# Design review of a nanobody against a Hippea DUF507 family protein

The target was a DUF507 family protein from Hippea, possibly a single domain of it. The site was a largely helical surface where hydrophobic side chains lay between glutamates and lysines.

Target sequence: MALNKREIELLADKIAVNLLKDGNIRLLKDISLLKGIAKDVLEEDADKEKEIDAKTKELLRKFSSEIEKEGADSSKLFIMTKKKVAKKEGFLL

Starting nanobody sequence: DVQLVESGGGLVQPGGSLRLSCAASGRGRGFLIMGWFRQAPGKEREFVVAINADGGTYDAVSLEGRFTISRDNAKNTVYLQINSLRPEDTAVYYCASYVPVVDVDVDDEDDVDYWGQGTLVTVSS

All structures and changes in binding came from computation, not experiment. Residues are numbered sequentially along each chain, not by an antibody scheme.

In the starting model, the binder's CDR1 loop lay against target Glu66 and Glu70 to Ala72. CDR3 covered the hydrophobic patch around target Phe63, Leu77 and Met80 and reached Lys84, Lys87 and Lys88. Each step altered the binder and was compared with the reference, the best design up to that point.

Step 1. Gly28 in CDR1, whose backbone hydrogen-bonded to that of target Glu70, was changed to Arg. The variant was predicted to associate less readily than the reference, which remained the starting design. No reliable pose emerged. Despite the nearby target glutamates, this loop may have lacked room for a long side chain.

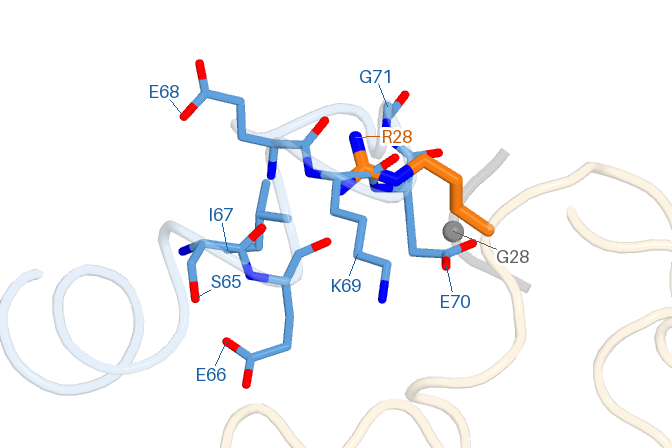
Gly28 to Arg, overlaid on the earlier pose near target Glu66, Ile67 and Glu70, with the old side chain gray, the new one orange and target residues blue. Each close-up shows one of several predicted models, with close polar atoms joined by dashes; some don't hold up in repeat predictions, and the text doesn't count them.

Step 2. Val99 in CDR3, which rested on target Leu77, became Tyr. The binder was expected to hold the target about as tightly as before, and the substitution was not kept. The ring reached target Met80 as well, but binder Phe31 lost target Ala72 and binder Val104 lost target Lys84, perhaps cancelling the gain.

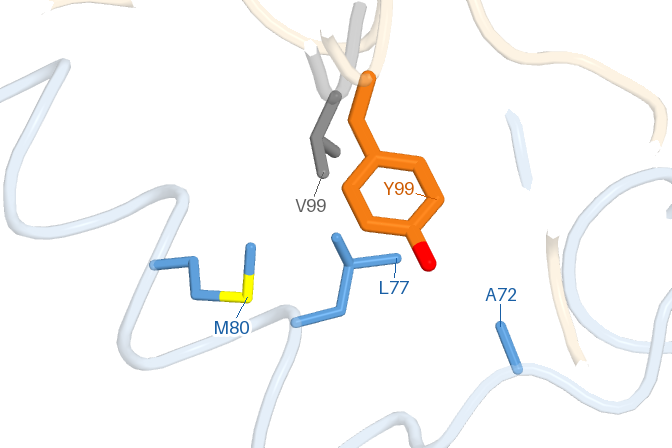
Val99 to Tyr, with target Ala72, Leu77 and Met80.

Step 3. The substitutions were Gly30 to Ala, Val104 to Leu, Asp108 to Thr and Asp113 to Glu. Gly30 had made a backbone hydrogen bond to target Glu70, and Val104 had touched Lys84. Asp108 and Asp113 had formed salt bridges with target Lys87 and Lys84, respectively. The set yielded a much looser predicted binder and was dropped. Its placement was uncertain, and no single substitution could be blamed.

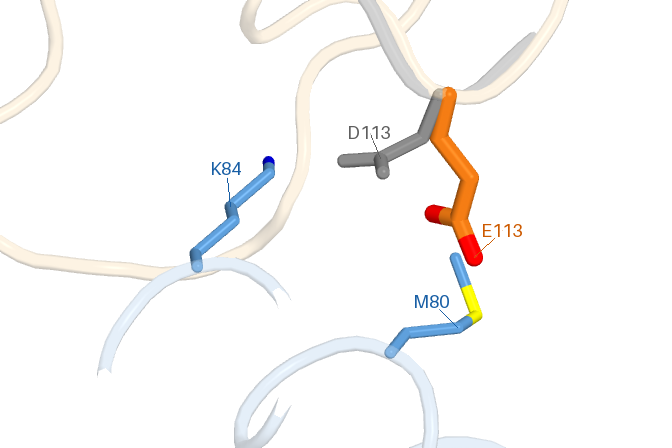
Asp113 to Glu, overlaid on the earlier pose beside target Met80 and Lys84.

Step 4. Gly28, the backbone partner of target Glu70, was changed to His. The modelled complex was weaker than the reference, which stayed in place. As with Arg, the pose was unreliable, consistent with crowding in the loop as it then stood.

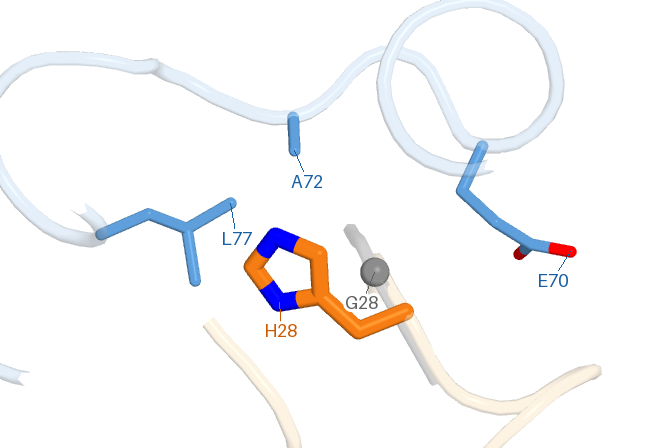
Gly28 to His, with target Glu70, Ala72 and Leu77.

Step 5. Asp110 in CDR3, which only grazed target Lys87, became Glu. Predicted binding held about level, and Asp was retained. The longer acid formed a salt bridge with Lys87, while binder Val104 lost target Lys84. Another bridge may have added little to a lysine already paired with binder Asp108 and Asp111.

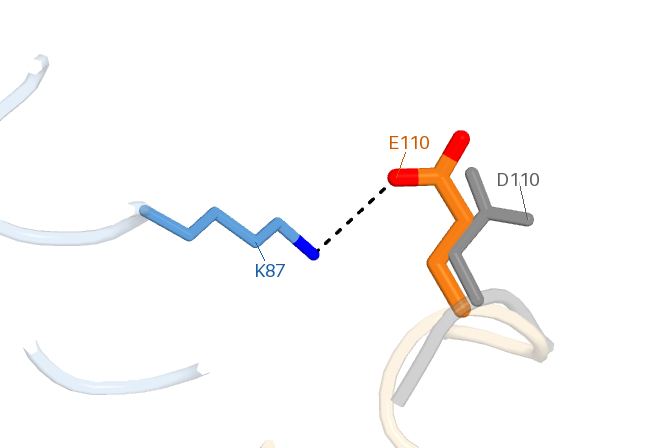
Asp110 to Glu, with target Lys87.

Step 6. Tyr114 in CDR3, which lay against target Met80, became Ile. This variant was computed to associate less readily and was set aside. It had no dependable pose, but a branched side chain probably covered the methionine less well than a flat ring.

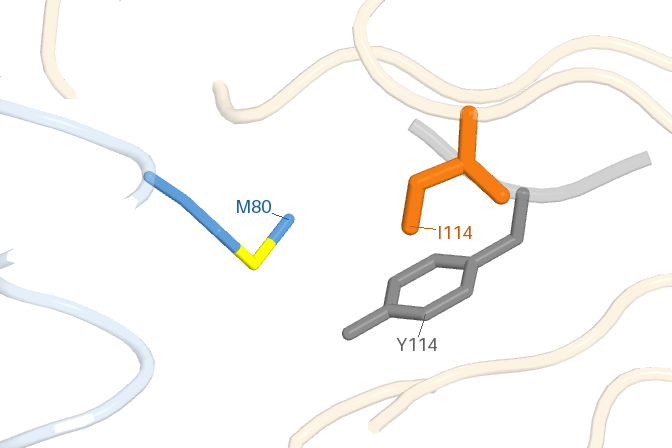
Tyr114 to Ile, with target Met80.

Step 7. Asp113, which touched target Met80 and formed a salt bridge with Lys84, became Ala. The binder was expected to bind far less tightly, so Asp stayed. The pose was unresolved, but losing the charge partner of Lys84 was a likely cause.

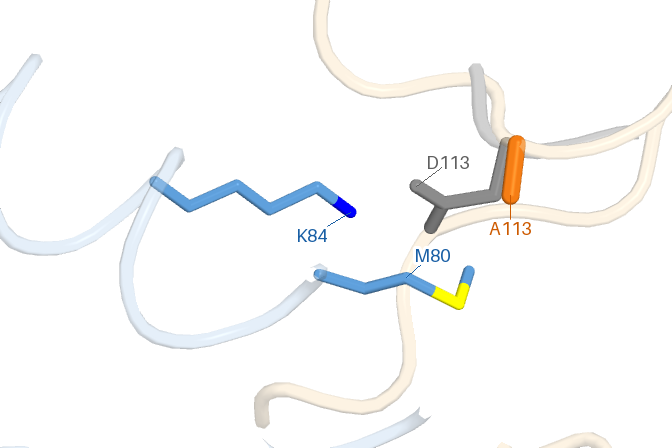
Asp113 to Ala, overlaid on the earlier pose beside target Met80 and Lys84.

Step 8. The substitutions were Phe31 to Gln, Pro100 to Ser, Val101 to Ile and Tyr114 to Met. Phe31 had contacted target Glu66, Glu70 and Ala72, and Pro100 had touched Phe63. Val101 had sat among target Leu59, Leu60, Phe63 and Thr81, with Tyr114 on Met80. Together they gave a far looser predicted binder, which was discarded. It could not be placed reliably; removing two aromatic rings and a rigid proline may have cost both packing and loop shape.

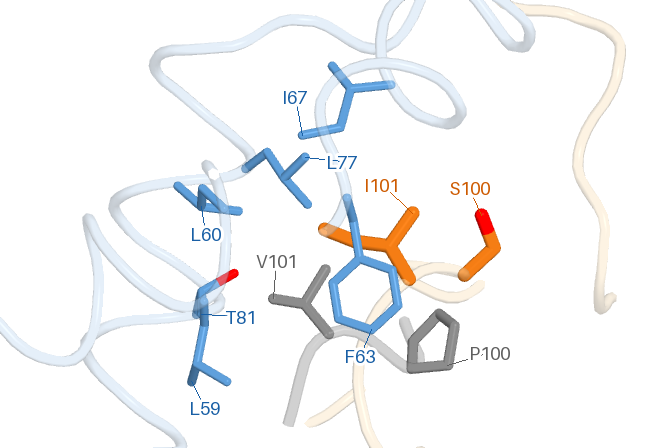
Val101 to Ile and Pro100 to Ser, with target Leu59, Leu60, Phe63 and Thr81.

Step 9. This step combined Phe31 to Ile, Leu32 to Asn, Tyr58 to His (in CDR2) and Pro100 to Gly. Phe31 had lain by target Glu66, Glu70 and Ala72, and Pro100 on Phe63; the other two had no lasting target contact. The complex was predicted to be weaker, and the reference stood. The pose was uncertain, though glycine might have made CDR3 too flexible.

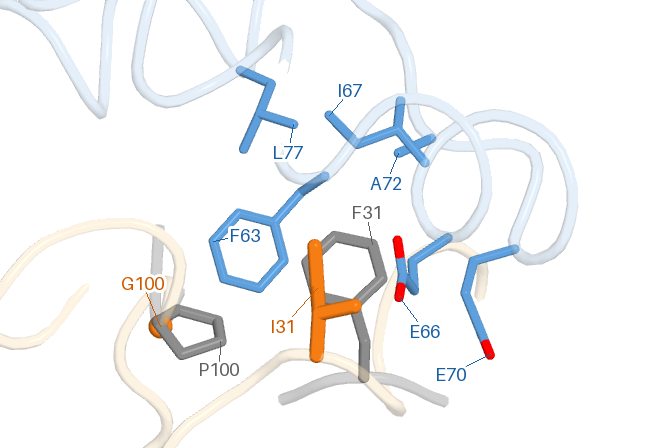
Phe31 to Ile and Pro100 to Gly, with target Phe63, Glu66, Glu70 and Ala72.

Step 10. Phe31 to Ile, Leu32 to Asn and Pro100 to Gly were tried again, now with Val99 to Leu at the contact with target Leu77. Computed binding worsened, and nothing was kept. Again no trustworthy pose emerged. The shared substitutions were the likelier cause, but their effects could not be separated.

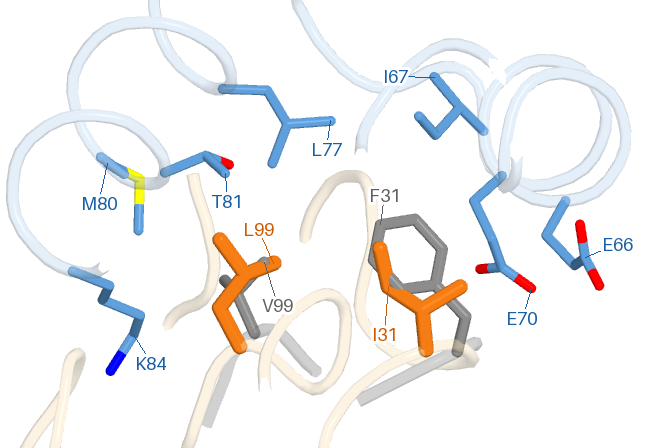
Val99 to Leu and Phe31 to Ile, with target Glu66, Glu70, Leu77 and Met80.

Step 11. Asp103 in CDR3, whose backbone hydrogen-bonded to target Lys88, became Glu. The variant was predicted to associate more readily and became the reference. That bond persisted, binder Val102 gained target Thr81, and binder Gly28 lost its bond to target Glu70. A small shift in seating was possible, but the contacts did not clearly explain the gain.

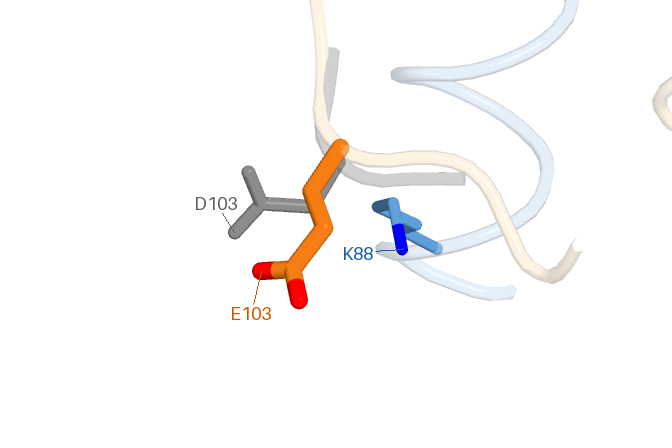
Asp103 to Glu, with target Lys88.

Step 12. The substitutions were Gly28 to Asp, Gly30 to Leu, Pro100 to Thr and Asp111 to Asn. Gly28 had brushed target Glu70 and Ala72, Gly30 had bonded to Glu70, and Pro100 had touched Phe63. Asp111 had a backbone bond to target Lys84 and a salt bridge with Lys87. The binder was expected to bind much less tightly, and the set was rejected. Asp28 reached target Ala72 and Asp73, and Leu30 met Glu66, Ile67 and Glu70, but binder Arg27 and Phe31 lost contacts. Thr100 left target Phe63, and Asn111 made only a hydrogen bond to Lys87. These losses apparently outweighed the new packing.

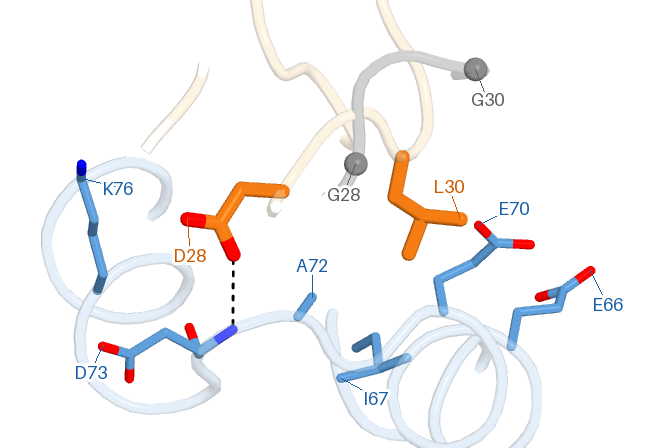
Gly30 to Leu and Gly28 to Asp, with the old binder overlaid on the new pose near target Glu66, Ile67, Glu70, Ala72 and Asp73.

Step 13. Gly28, in marginal contact with target Glu70 and Ala72, became Leu. This yielded a far looser predicted binder and was not kept. The pose was unreliable. Leucine may have competed for space with binder Phe31, which also lay against those target residues.

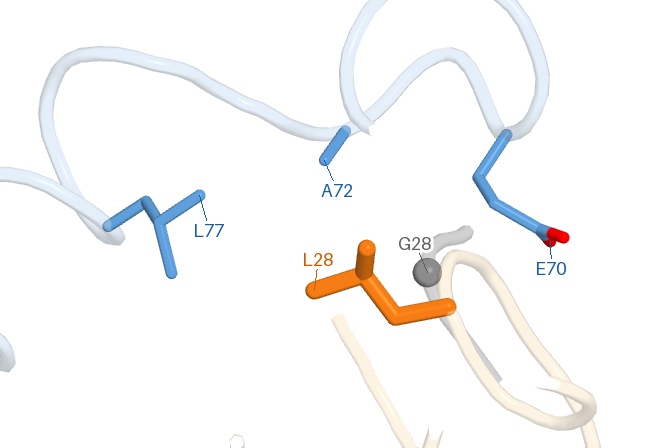
Gly28 to Leu, with target Glu70, Ala72 and Leu77.

Step 14. This step combined Gly28 to Thr, Phe31 to Ile, Asn52 to Ser (in CDR2) and Val99 to Leu. Gly28 had skimmed the target, and Asn52 had no stable contact. In this reference, Phe31 spanned target Phe63, Glu66, Glu70, Ala72 and Leu77, while Val99 touched Leu77 and Met80 and bonded through its backbone to Lys84. The modelled complex was much weaker, and the reference stood. No pose was dependable, but the space vacated by Phe31 may have gone unfilled.

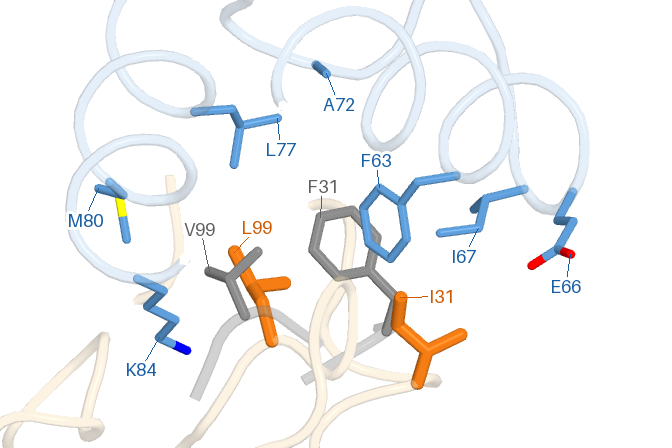
Phe31 to Ile and Val99 to Leu, with target Phe63, Ala72, Leu77 and Met80.

Step 15. The substitutions were Arg27 to Tyr, Tyr98 to Trp, Val101 to Arg and Val104 to Tyr. Arg27 had touched target Gly71, Tyr98 had grazed Lys84, Val104 had rested on that lysine, and Val101 had occupied the patch around Leu60 and Phe63. Predicted binding worsened sharply, and all were dropped. With the pose unresolved, a charged arginine in that hydrophobic patch was only one plausible cause.

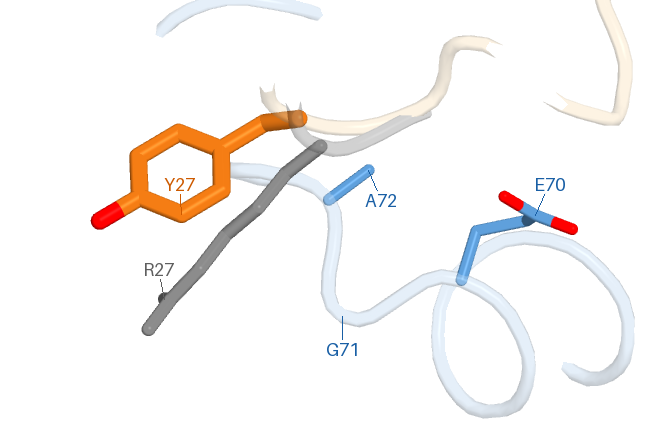
Arg27 to Tyr, overlaid on the earlier pose beside target Glu70, Gly71 and Ala72.

Step 16. The substitutions were Gly30 to Ser, Phe31 to Leu, Asp113 to Leu and Tyr114 to Glu. The first pair had contacted target Glu70 and its surroundings. The second pair had covered target Met80, with Asp113 also bridging to Lys84. The variant was computed to associate far less readily and was discarded. It lacked a reliable pose, and steps 6 and 7 suggested that losing Tyr114 and Asp113 could have been enough.

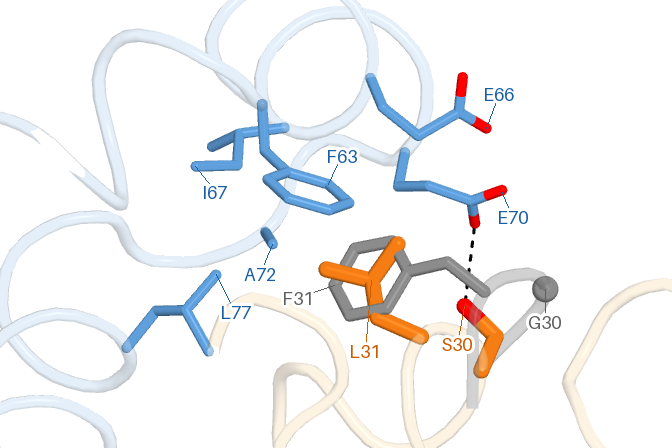
Phe31 to Leu and Gly30 to Ser, with target Phe63, Glu66, Glu70 and Ala72.

Step 17. This step combined Phe31 to Ile, Val99 to Tyr, Val101 to Phe and Asp111 to Tyr. Phe31 had reached from target Glu70 to Phe63 and Leu77, and Val99 had touched Leu77 and Met80. Val101 had contacted target Leu59, Leu60, Phe63 and Thr81, and Asp111 had bonded to Lys84 and Lys87. The binder was expected to bind more tightly and became the reference. Phe101 now met target Leu60, Phe63, Ile67 and Leu77, plausibly filling space left by Phe31, while Ile31 lay on Glu66, Ile67 and Glu70. Tyr99 covered target Leu77 and Met80. Tyr111 kept the backbone bond and lay along target Lys84, Lys87 and Lys88, whose long aliphatic stems can support a ring. Binder Asp110 gained a salt bridge to target Lys87, and binder Val102 lost packing. The credit belonged to the set as a whole.

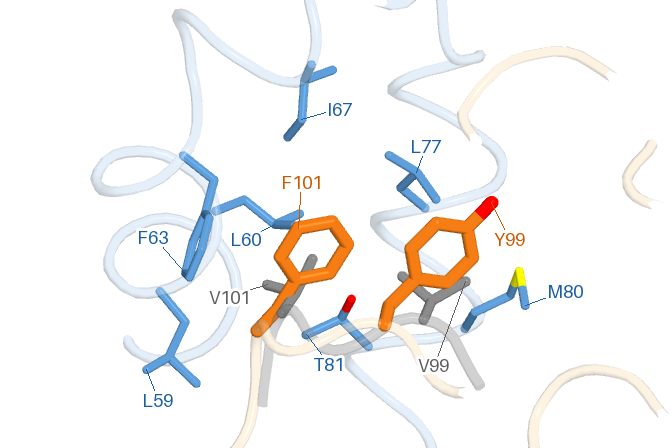
Val101 to Phe and Val99 to Tyr, with target Leu60, Phe63, Ile67, Leu77 and Met80.

Step 18. The substitutions were Gly30 to Phe, Phe101 to Leu, Asp110 to Leu and Tyr111 back to Asp. Gly30 had bonded to target Glu70, Phe101 had filled the hydrophobic patch, Asp110 had paired with Lys87, and Tyr111 had lain along the lysines. They gave a much looser predicted binder and were not kept. The pose was uncertain; lost aromatic packing, the lost charge and crowding in CDR1 could each have contributed.

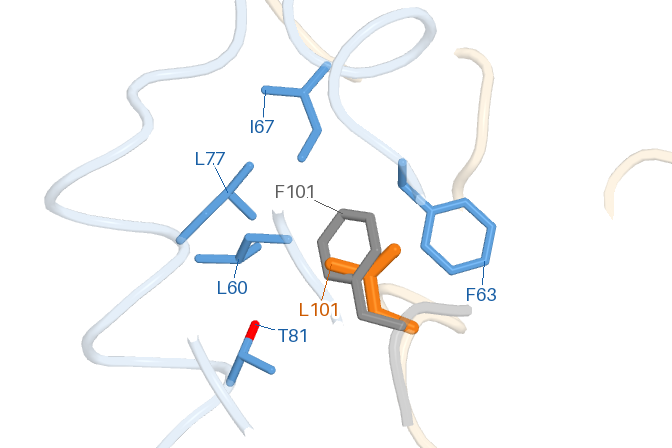
Phe101 to Leu, with target Leu60, Phe63, Ile67 and Leu77.

Step 19. Gly28, still only brushing target Glu70 and Ala72, was changed to Leu. The complex was predicted to be tighter than the reference, and the substitution was kept. Leu28 nestled against target Glu66, Ile67 and Ala72 and made a backbone bond to Glu70. Binder Arg27 gained hydrogen bonds to the backbone of target Glu70 and Gly71, while binder Gly30 lost its bond and Ile31 gave up target Glu66 and Ile67. The contrast with step 13 showed a dependence on the substitutions of step 17. The smaller residue at binder position 31 may have made room, though this was not tested alone.

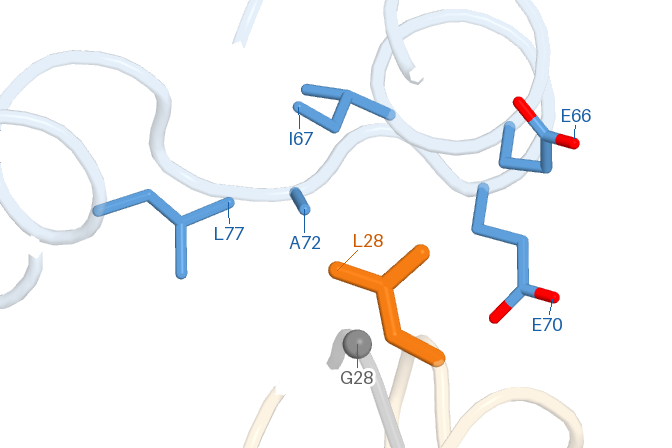
Gly28 to Leu, with target Glu66, Ile67, Glu70 and Ala72.

The design from step 19 was the best overall, with a confidently modelled interface and far better predicted binding than the start. It carried Gly28 to Leu, Phe31 to Ile, Val99 to Tyr, Val101 to Phe, Asp103 to Glu and Asp111 to Tyr.

Final nanobody sequence: DVQLVESGGGLVQPGGSLRLSCAASGRLRGILIMGWFRQAPGKEREFVVAINADGGTYDAVSLEGRFTISRDNAKNTVYLQINSLRPEDTAVYYCASYYPFVEVDVDDEDYVDYWGQGTLVTVSS

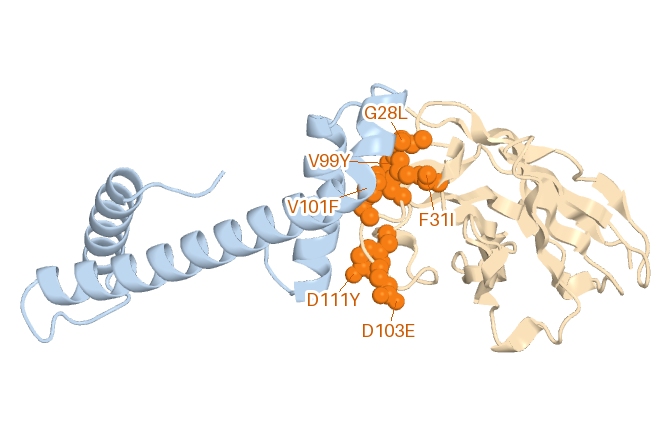
The whole final complex, with the target pale blue, the binder pale orange and the side chains that differ from the start as orange spheres.

The predictions favored hydrophobic cover for the target's central patch: binder Phe101 against target Leu60, Phe63, Ile67 and Leu77, with binder Pro100 on Phe63 and binder Tyr99 and Tyr114 over Met80. At the target's lysines they favored acids, above all binder Asp113 opposite Lys84. The best design also had Asp108 and Asp110 at target Lys87, Tyr111 along the lysine stems, and Glu103 bonded through its backbone to target Lys88. Near target Glu70, they favored backbone hydrogen bonds and a leucine at binder position 28, but only alongside Ile31, Tyr99, Phe101 and Tyr111.

They argued against removing binder Asp113 or the ring of Tyr114, and against enlarging position 28 while Phe31 remained. Every variant that replaced binder Gly30 or Pro100, or put a charge at position 101, also had weaker predicted binding, although those substitutions were only tried in groups.